Q: The target is a DUF3718 domain-containing protein from Shewanella.

Target sequence: MKKVMTLTVLIFTSLAFNATAAMDPNIEQTLIKVCKTAMSDNIYKFNKTMMENKINKRRIFPRLVCNGESFHEFAISNGANRIAKKIAPFVKGETSITDLVMNNTSPKVLPVTF

Starting minibinder: SEKDMIDFVRFVLKMAKKDPEAFLEKIDSEDDKKFVKGLIENVDKLNFEENKDEFKKFAKILDKLLN

Predicted structure:
Amino acid sequence: MKKVMTLTVLIFTSLAFNATAAMDPNIEQTLIKVCKTAMSDNIYKFNKTMMENKINKRRIFPRLVCNGESFHEFAISNGANRIAKKIAPFVKGETSITDLVMNNTSPKVLPVTF
Amino acid sequence: SEKDMIDFVRFVLKMAKKDPEAFLEKIDSEDDKKFVKGLIENVDKLNFEENKDEFKKFAKILDKLLN
Repeated sequence: MKKVMTLTVLIFTSLAFNATAAMDPNIEQTLIKVCKTAMSDNIYKFNKTMMENKINKRRIFPRLVCNGESFHEFAISNGANRIAKKIAPFVKGETSITDLVMNNTSPKVLPVTF
Repeated sequence: SEKDMIDFVRFVLKMAKKDPEAFLEKIDSEDDKKFVKGLIENVDKLNFEENKDEFKKFAKILDKLLN
């Protein structure tokens, strides 16, 4: 009985790991586009990209990681100060991380590199 | 850049033309609704060089809406 439960846990752990290892390529390309809008301080390209791709700012901005930096940090690092100001309201509650933990949900980051 | 502002304004006006009433409902000011309605109705005739102030005014309205 105990050995069977241990084996079952290992099997399920492996399957869950493989199931969550890869991001949908279409979503990944869209998130790369979002990151790239913060490489210059071009508010019009930023707004157009958000509208064209139907970006949910409340879900995406707190979770998006661009080349190892949070989306907000990435904008600041690139000198995109107006864009950083538009991102900030969505990440200052960042941390609905407390809400995710309190609701027993695993935090999901959305990392992309390019 | 001025080109990126033009491209954005034209993009939004073309989208708004598909359902003008739904777009105009999002605007609080009746004066702004009337102004934007005029832009939507004339989107195919709008030239930036002749309407610089109108494009800039609409861009400011959009900035408020997209926050």

A: All structures and binding effects here come from computation, not measurement.

Q: The first step is M5→V, in the binder's first helix, where the methionine rests against target Y44. Would it hurt how the binder sticks?

A: Yes, it's predicted to hurt badly, so the starting design remains the current lead. The variant has no reliably placed complex. Valine is shorter and less suited to a helix, so it may fail to reach Y44 or unsettle this segment.

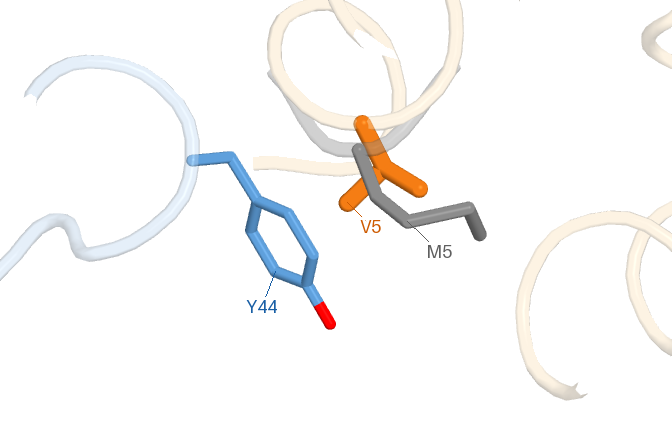
M5→V beside target Y44, with the old side chain gray, the new one orange and target residues blue. Throughout, dashed lines are the polar contacts of just the one model drawn; a bond that most other predictions lack is treated as absent in the text.

Q: Binder F48, in the fourth helix, has no steady contact with the target. If we make F48→Y, do we lose affinity?

A: No, predicted affinity is kept, though with no gain the edit is dropped. Tyrosine doesn't engage the target either, which probably explains why its added hydroxyl matters so little.

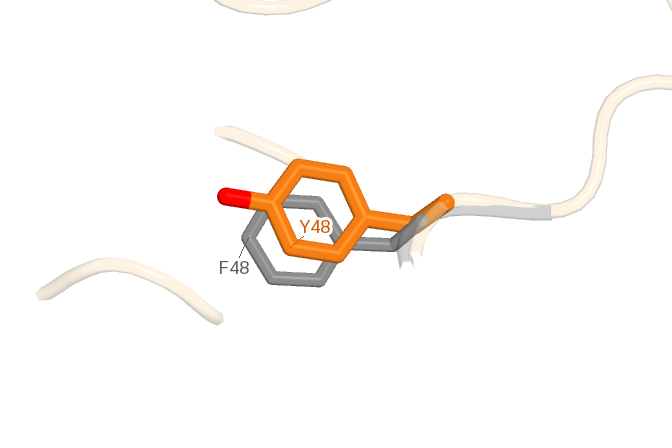
F48→Y, with no target residue close enough to show.

Q: Next is D63→E/N67→K. Binder D63, in the fourth helix, grazes target K86, and the binder's last residue, N67, hydrogen-bonds to that lysine. Does the pair strengthen binding?

A: No, modelled binding gets weaker, and neither edit is kept. Where this variant sits is uncertain. A new lysine might be repelled by target K86, but its effect can't be separated from that of the longer acid at 63.

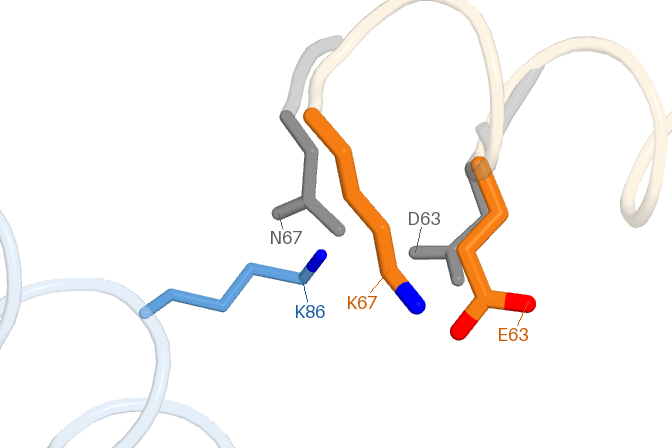
D63→E/N67→K near target K86, with the variant laid onto the earlier design's pose.

Q: Binder F8, in the first helix, lies against target Y44, N47, K48 and M51. Does F8→E make the association less stable?

A: Yes, it's expected to be far less stable, so F8 stays. No convincing bound arrangement emerges. The ring probably covers nonpolar parts of this target helix, where a glutamate would have to shed water for little return.

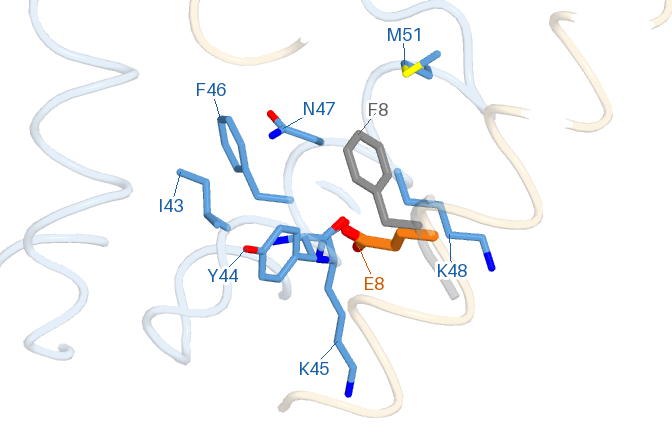
F8→E overlaid on the earlier pose, with target residues including Y44, N47, K48 and M51.

Q: N67→E alone replaces the asparagine that hydrogen-bonds to target K86. How does that compare with the current lead?

A: It's predicted to bind better and becomes the current lead. The hydrogen bond is gone and E67 only brushes K86, so the contacts don't explain the gain. Attraction between opposite charges, which needs no close contact, is one possibility.

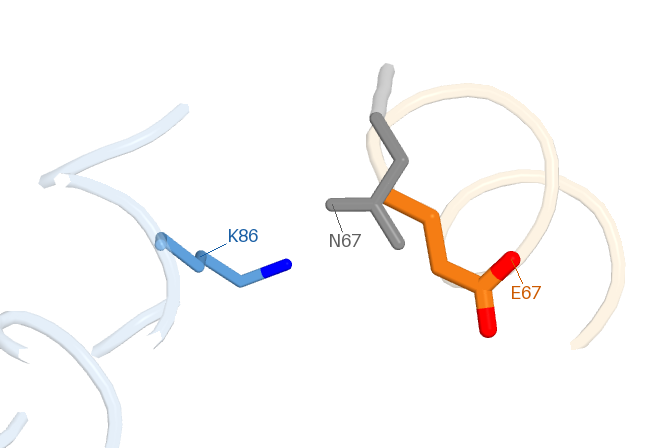
N67→E next to target K86.

Q: In the first helix, binder D4 hydrogen-bonds to target N42 and sits against N42, Y44 and K45, while binder F11 leans on target K48 and E52. Would D4→N/F11→M hurt binding?

A: Yes, it should hurt a great deal, and both edits are discarded. The binder can't be placed with confidence. Losing a negative charge near target K45 could matter, as could losing the flat ring at 11, but this step doesn't distinguish them.

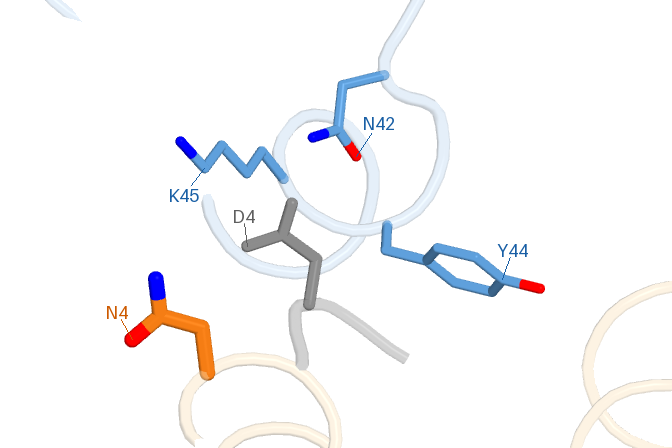
D4→N overlaid on the earlier pose, beside target N42, Y44 and K45.

Q: Binder V12, also in the first helix, touches target M51. If we make V12→D, do we lose affinity?

A: Yes, computed affinity falls sharply, so valine stays. There is no dependable pose to inspect, but a charged aspartate is probably a poor neighbor for the nonpolar methionine, and it may weaken the helix too.

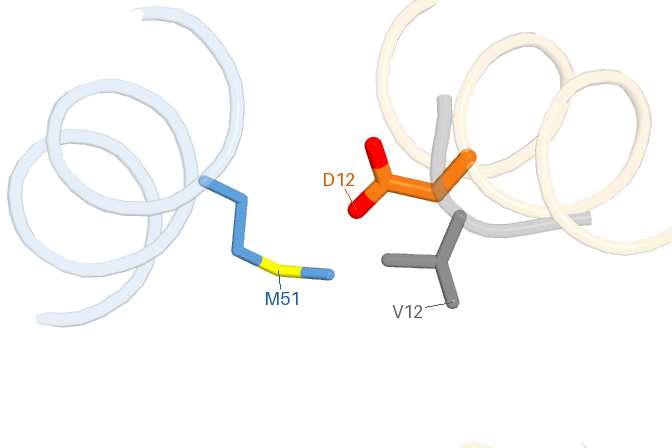
V12→D overlaid on the earlier pose, near target M51.

Q: Back at the binder's tail, E67 makes only glancing contact with target K86. Does E67→W strengthen binding?

A: Yes, it greatly strengthens predicted binding, and this becomes the current lead. The tryptophan nestles among target I43, F46, K57, F61, K86 and F90 and hydrogen-bonds to target N47. Its broad ring likely fills a largely nonpolar pocket, lined by aromatic rings and the carbon stems of lysines, that asparagine and glutamate leave unused.

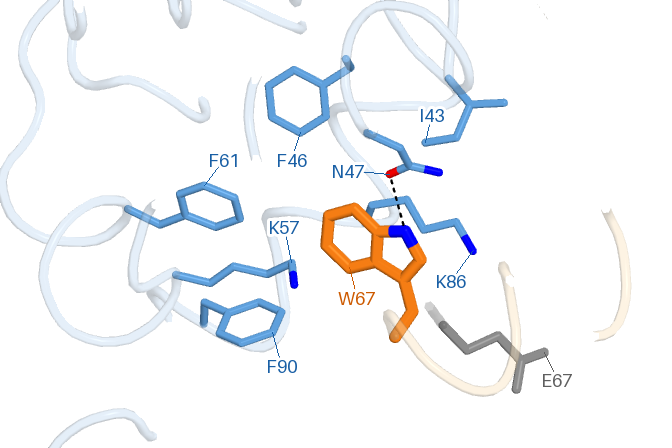
E67→W among target I43, F46, N47, K57, F61, K86 and F90.

Q: Binder K33, in the third helix, has no lasting target contact. Binder L66, in the fourth, meets target N47 and M51, and its backbone hydrogen-bonds to target K57. Does K33→R/L66→Y make the association less stable?

A: No, the modelled association becomes more stable, and both edits join the current lead. Y66 keeps those contacts and adds packing against target M50 and K57, while R33 stays out of the interface. Binder W67 now also presses on target N47, and binder V12 eases off target M51. Wider coverage by the tyrosine ring is a plausible reason, though neither edit is tested alone.

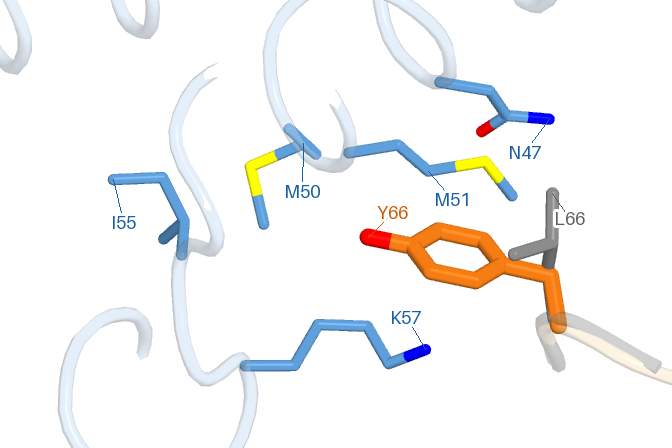
L66→Y with target N47, M50, M51, I55 and K57.

Q: Binder F8 still lies on target Y44, N47, K48 and M51. Following F8→L, how does the binder compare with the current lead?

A: It's predicted to bind much worse, so F8 is retained. Leucine misses M51, though it reaches the others, and the binder shifts. Binder L62 picks up target M51, and binder D63 hydrogen-bonds to target N47. Binder Y66 trades target N47 and M50 for F90, and binder D4 stops packing against target N42. Being nonpolar seems insufficient here, as the ring's size and shape may help position the whole binder.

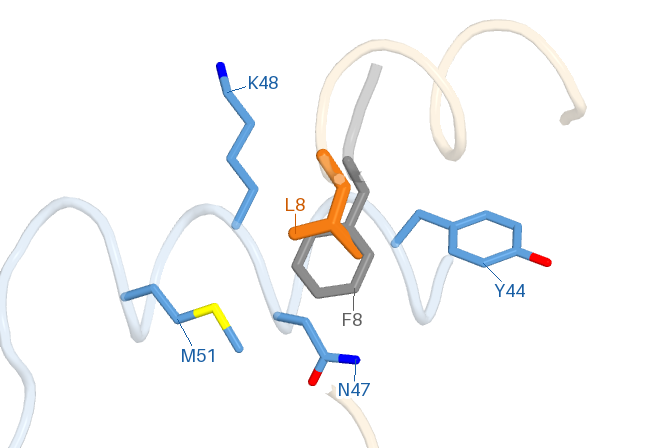
F8→L beside target Y44, N47, K48 and M51.

Q: Binder W67 contacts target I43, F46, K57, F61, K86 and F90, along with its hydrogen-bond partner N47. Would W67→D hurt binding?

A: Yes, the predicted damage is severe, and tryptophan stays. The variant finds no well-defined seat on the target. A small acid presumably can't fill the pocket, and any attraction to the lysines seems a poor substitute.

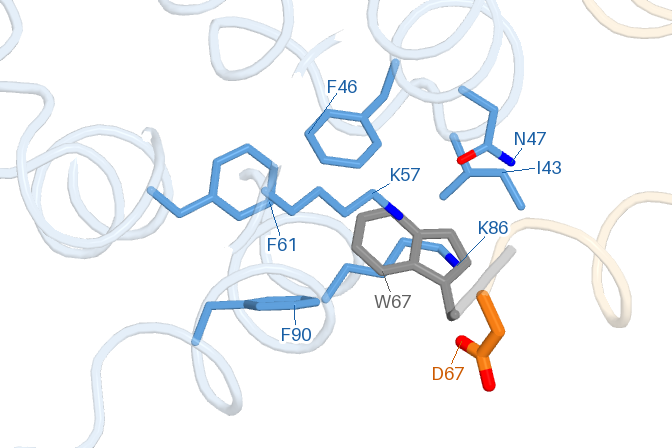
W67→D among target I43, F46, N47, K57, F61, K86 and F90.

Q: Binder V12 now just skims target M51, and binder D63 forms a salt bridge with target K86. If we make V12→I/D63→A, do we lose affinity?

A: Yes, expected affinity drops steeply, and neither edit carries forward. The bound geometry is unresolved. Alanine can't form the salt bridge, but the bulkier isoleucine might also crowd its neighbors, so the cause remains open.

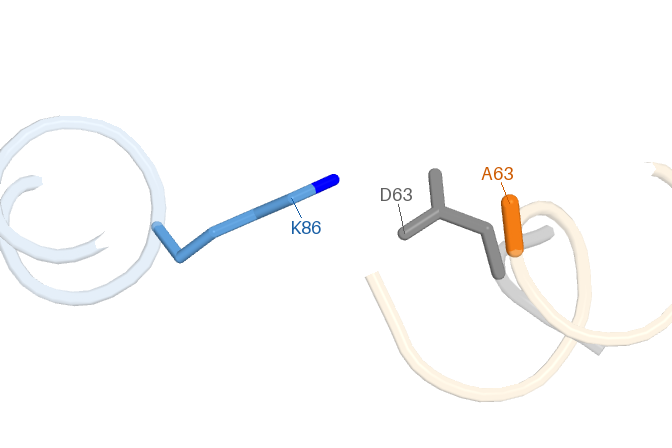
D63→A overlaid on the earlier pose, near target K86.

Q: Binder E25, in the second helix, has no regular partner on the target. Does E25→A strengthen binding?

A: No, computed binding stays about the same, and the current lead is unchanged. Alanine finds no partner either, suggesting that this charge contributes little to the interface.

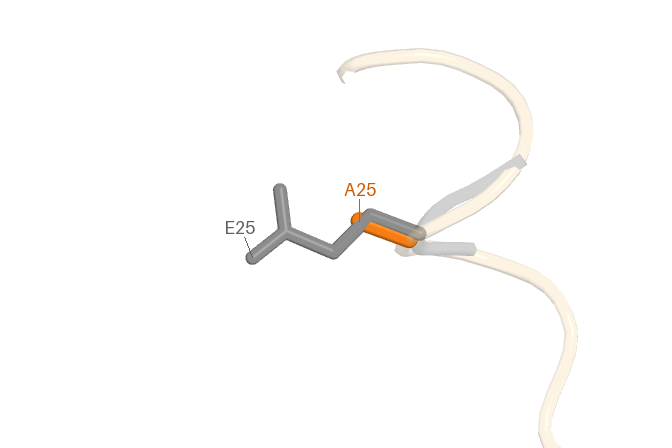
E25→A, with no target residue near enough to draw.

Q: Binder M15, in the first helix, lightly contacts target M51. Does M15→K make the association less stable?

A: No, predicted stability is about the same, and the edit isn't adopted. Lysine makes no steady target contact, and binder Y66 loses its packing against target M50. Position 15 probably lies at the rim, where a charge can remain in water.

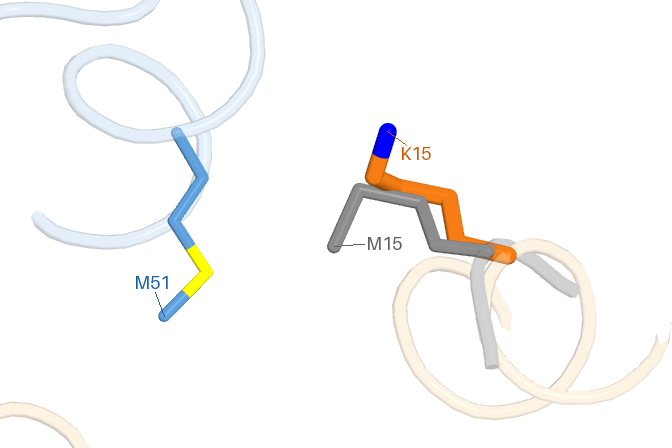
M15→K near target M51.

Q: Binder F11 rests on target K48, M51 and E52. After F11→Y, how does binding compare with the current lead?

A: It should be comparable, so F11 remains. Tyrosine holds on to K48 and E52 but not M51, and binder Y66 again parts from target M50. The retained ring probably does enough to make those losses tolerable.

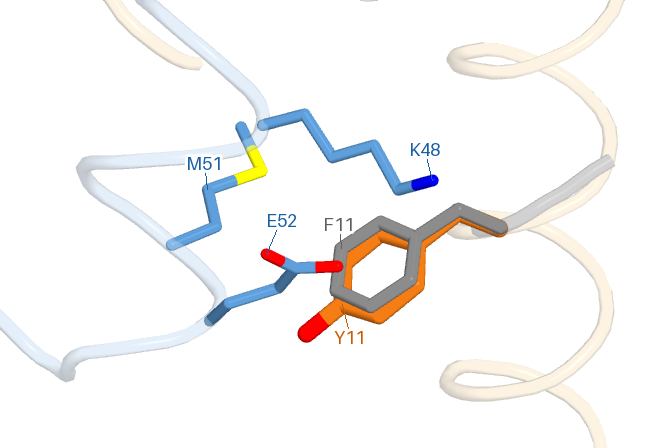
F11→Y beside target K48, M51 and E52.

Q: The next step repeats F8→E, now with binder Y66 and W67 in place and F8 still against target Y44, N47, K48 and M51. Would it hurt here?

A: Yes, it's again predicted to hurt badly and is rejected. No trustworthy pose results. The added packing at the binder's tail apparently can't compensate for replacing this ring with a charge.

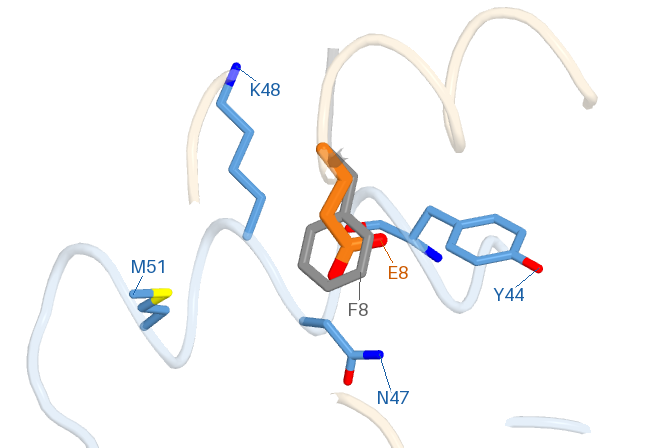
F8→E with target Y44, N47, K48 and M51.

Q: If we make F8→S, replacing the same ring on the same target patch, do we lose affinity?

A: Yes, modelled affinity falls a long way, so phenylalanine stays. Serine reaches only target Y44, and binder D4 loses its packing against target N42. Since serine and leucine are uncharged and also fare poorly, loss of the ring's coverage is the likely common problem at this position.

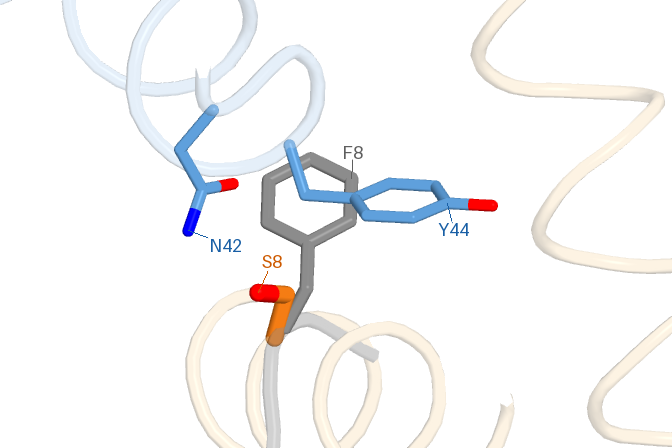
F8→S near target N42 and Y44, with the old binder laid onto the new pose.

Q: Which design is best overall?

A: The one carrying K33→R/L66→Y/N67→W, with position 67 reached by way of glutamate. It is predicted to bind far better than the start, with a confidently modelled interface.

Final sequence: SEKDMIDFVRFVLKMAKKDPEAFLEKIDSEDDRKFVKGLIENVDKLNFEENKDEFKKFAKILDKLYW

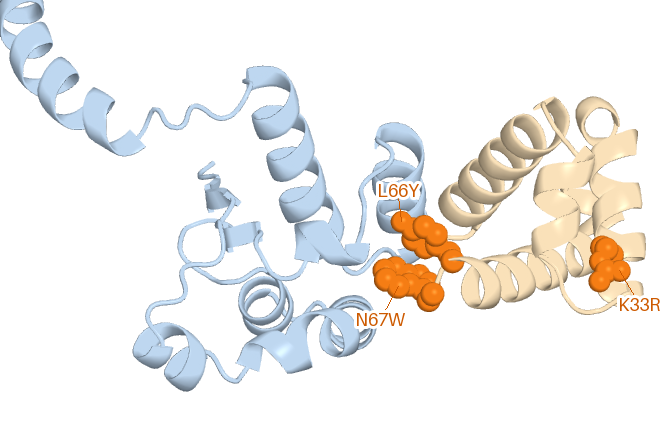
The final complex, with the target pale blue, the binder pale orange and side chains that differ from the start as orange spheres.

Q: What does this target want from a binder?

A: The predictions favor large aromatic side chains at two sites. One is binder F8, spread over target Y44, N47, K48 and M51. The other is binder W67, in the pocket around target I43, F46, F61 and F90, with a hydrogen bond to target N47. Beside it, binder Y66 appears to suit the surface around target M50 and M51, though its gain is seen only together with R33.

In support, they favor methionine over valine at binder position 5, against target Y44, and accept phenylalanine or tyrosine at 11. Binder D4, by target N42 and K45, and binder D63, paired with target K86, look worth keeping, although the evidence for each comes from paired edits. Binder positions 15, 25 and 48 tolerate the edits tried.

The predictions argue against shrinking the side chain at 8, even to leucine, and against putting an acid in place of binder F8, V12 or W67, where nonpolar packing seems to count for more than charge.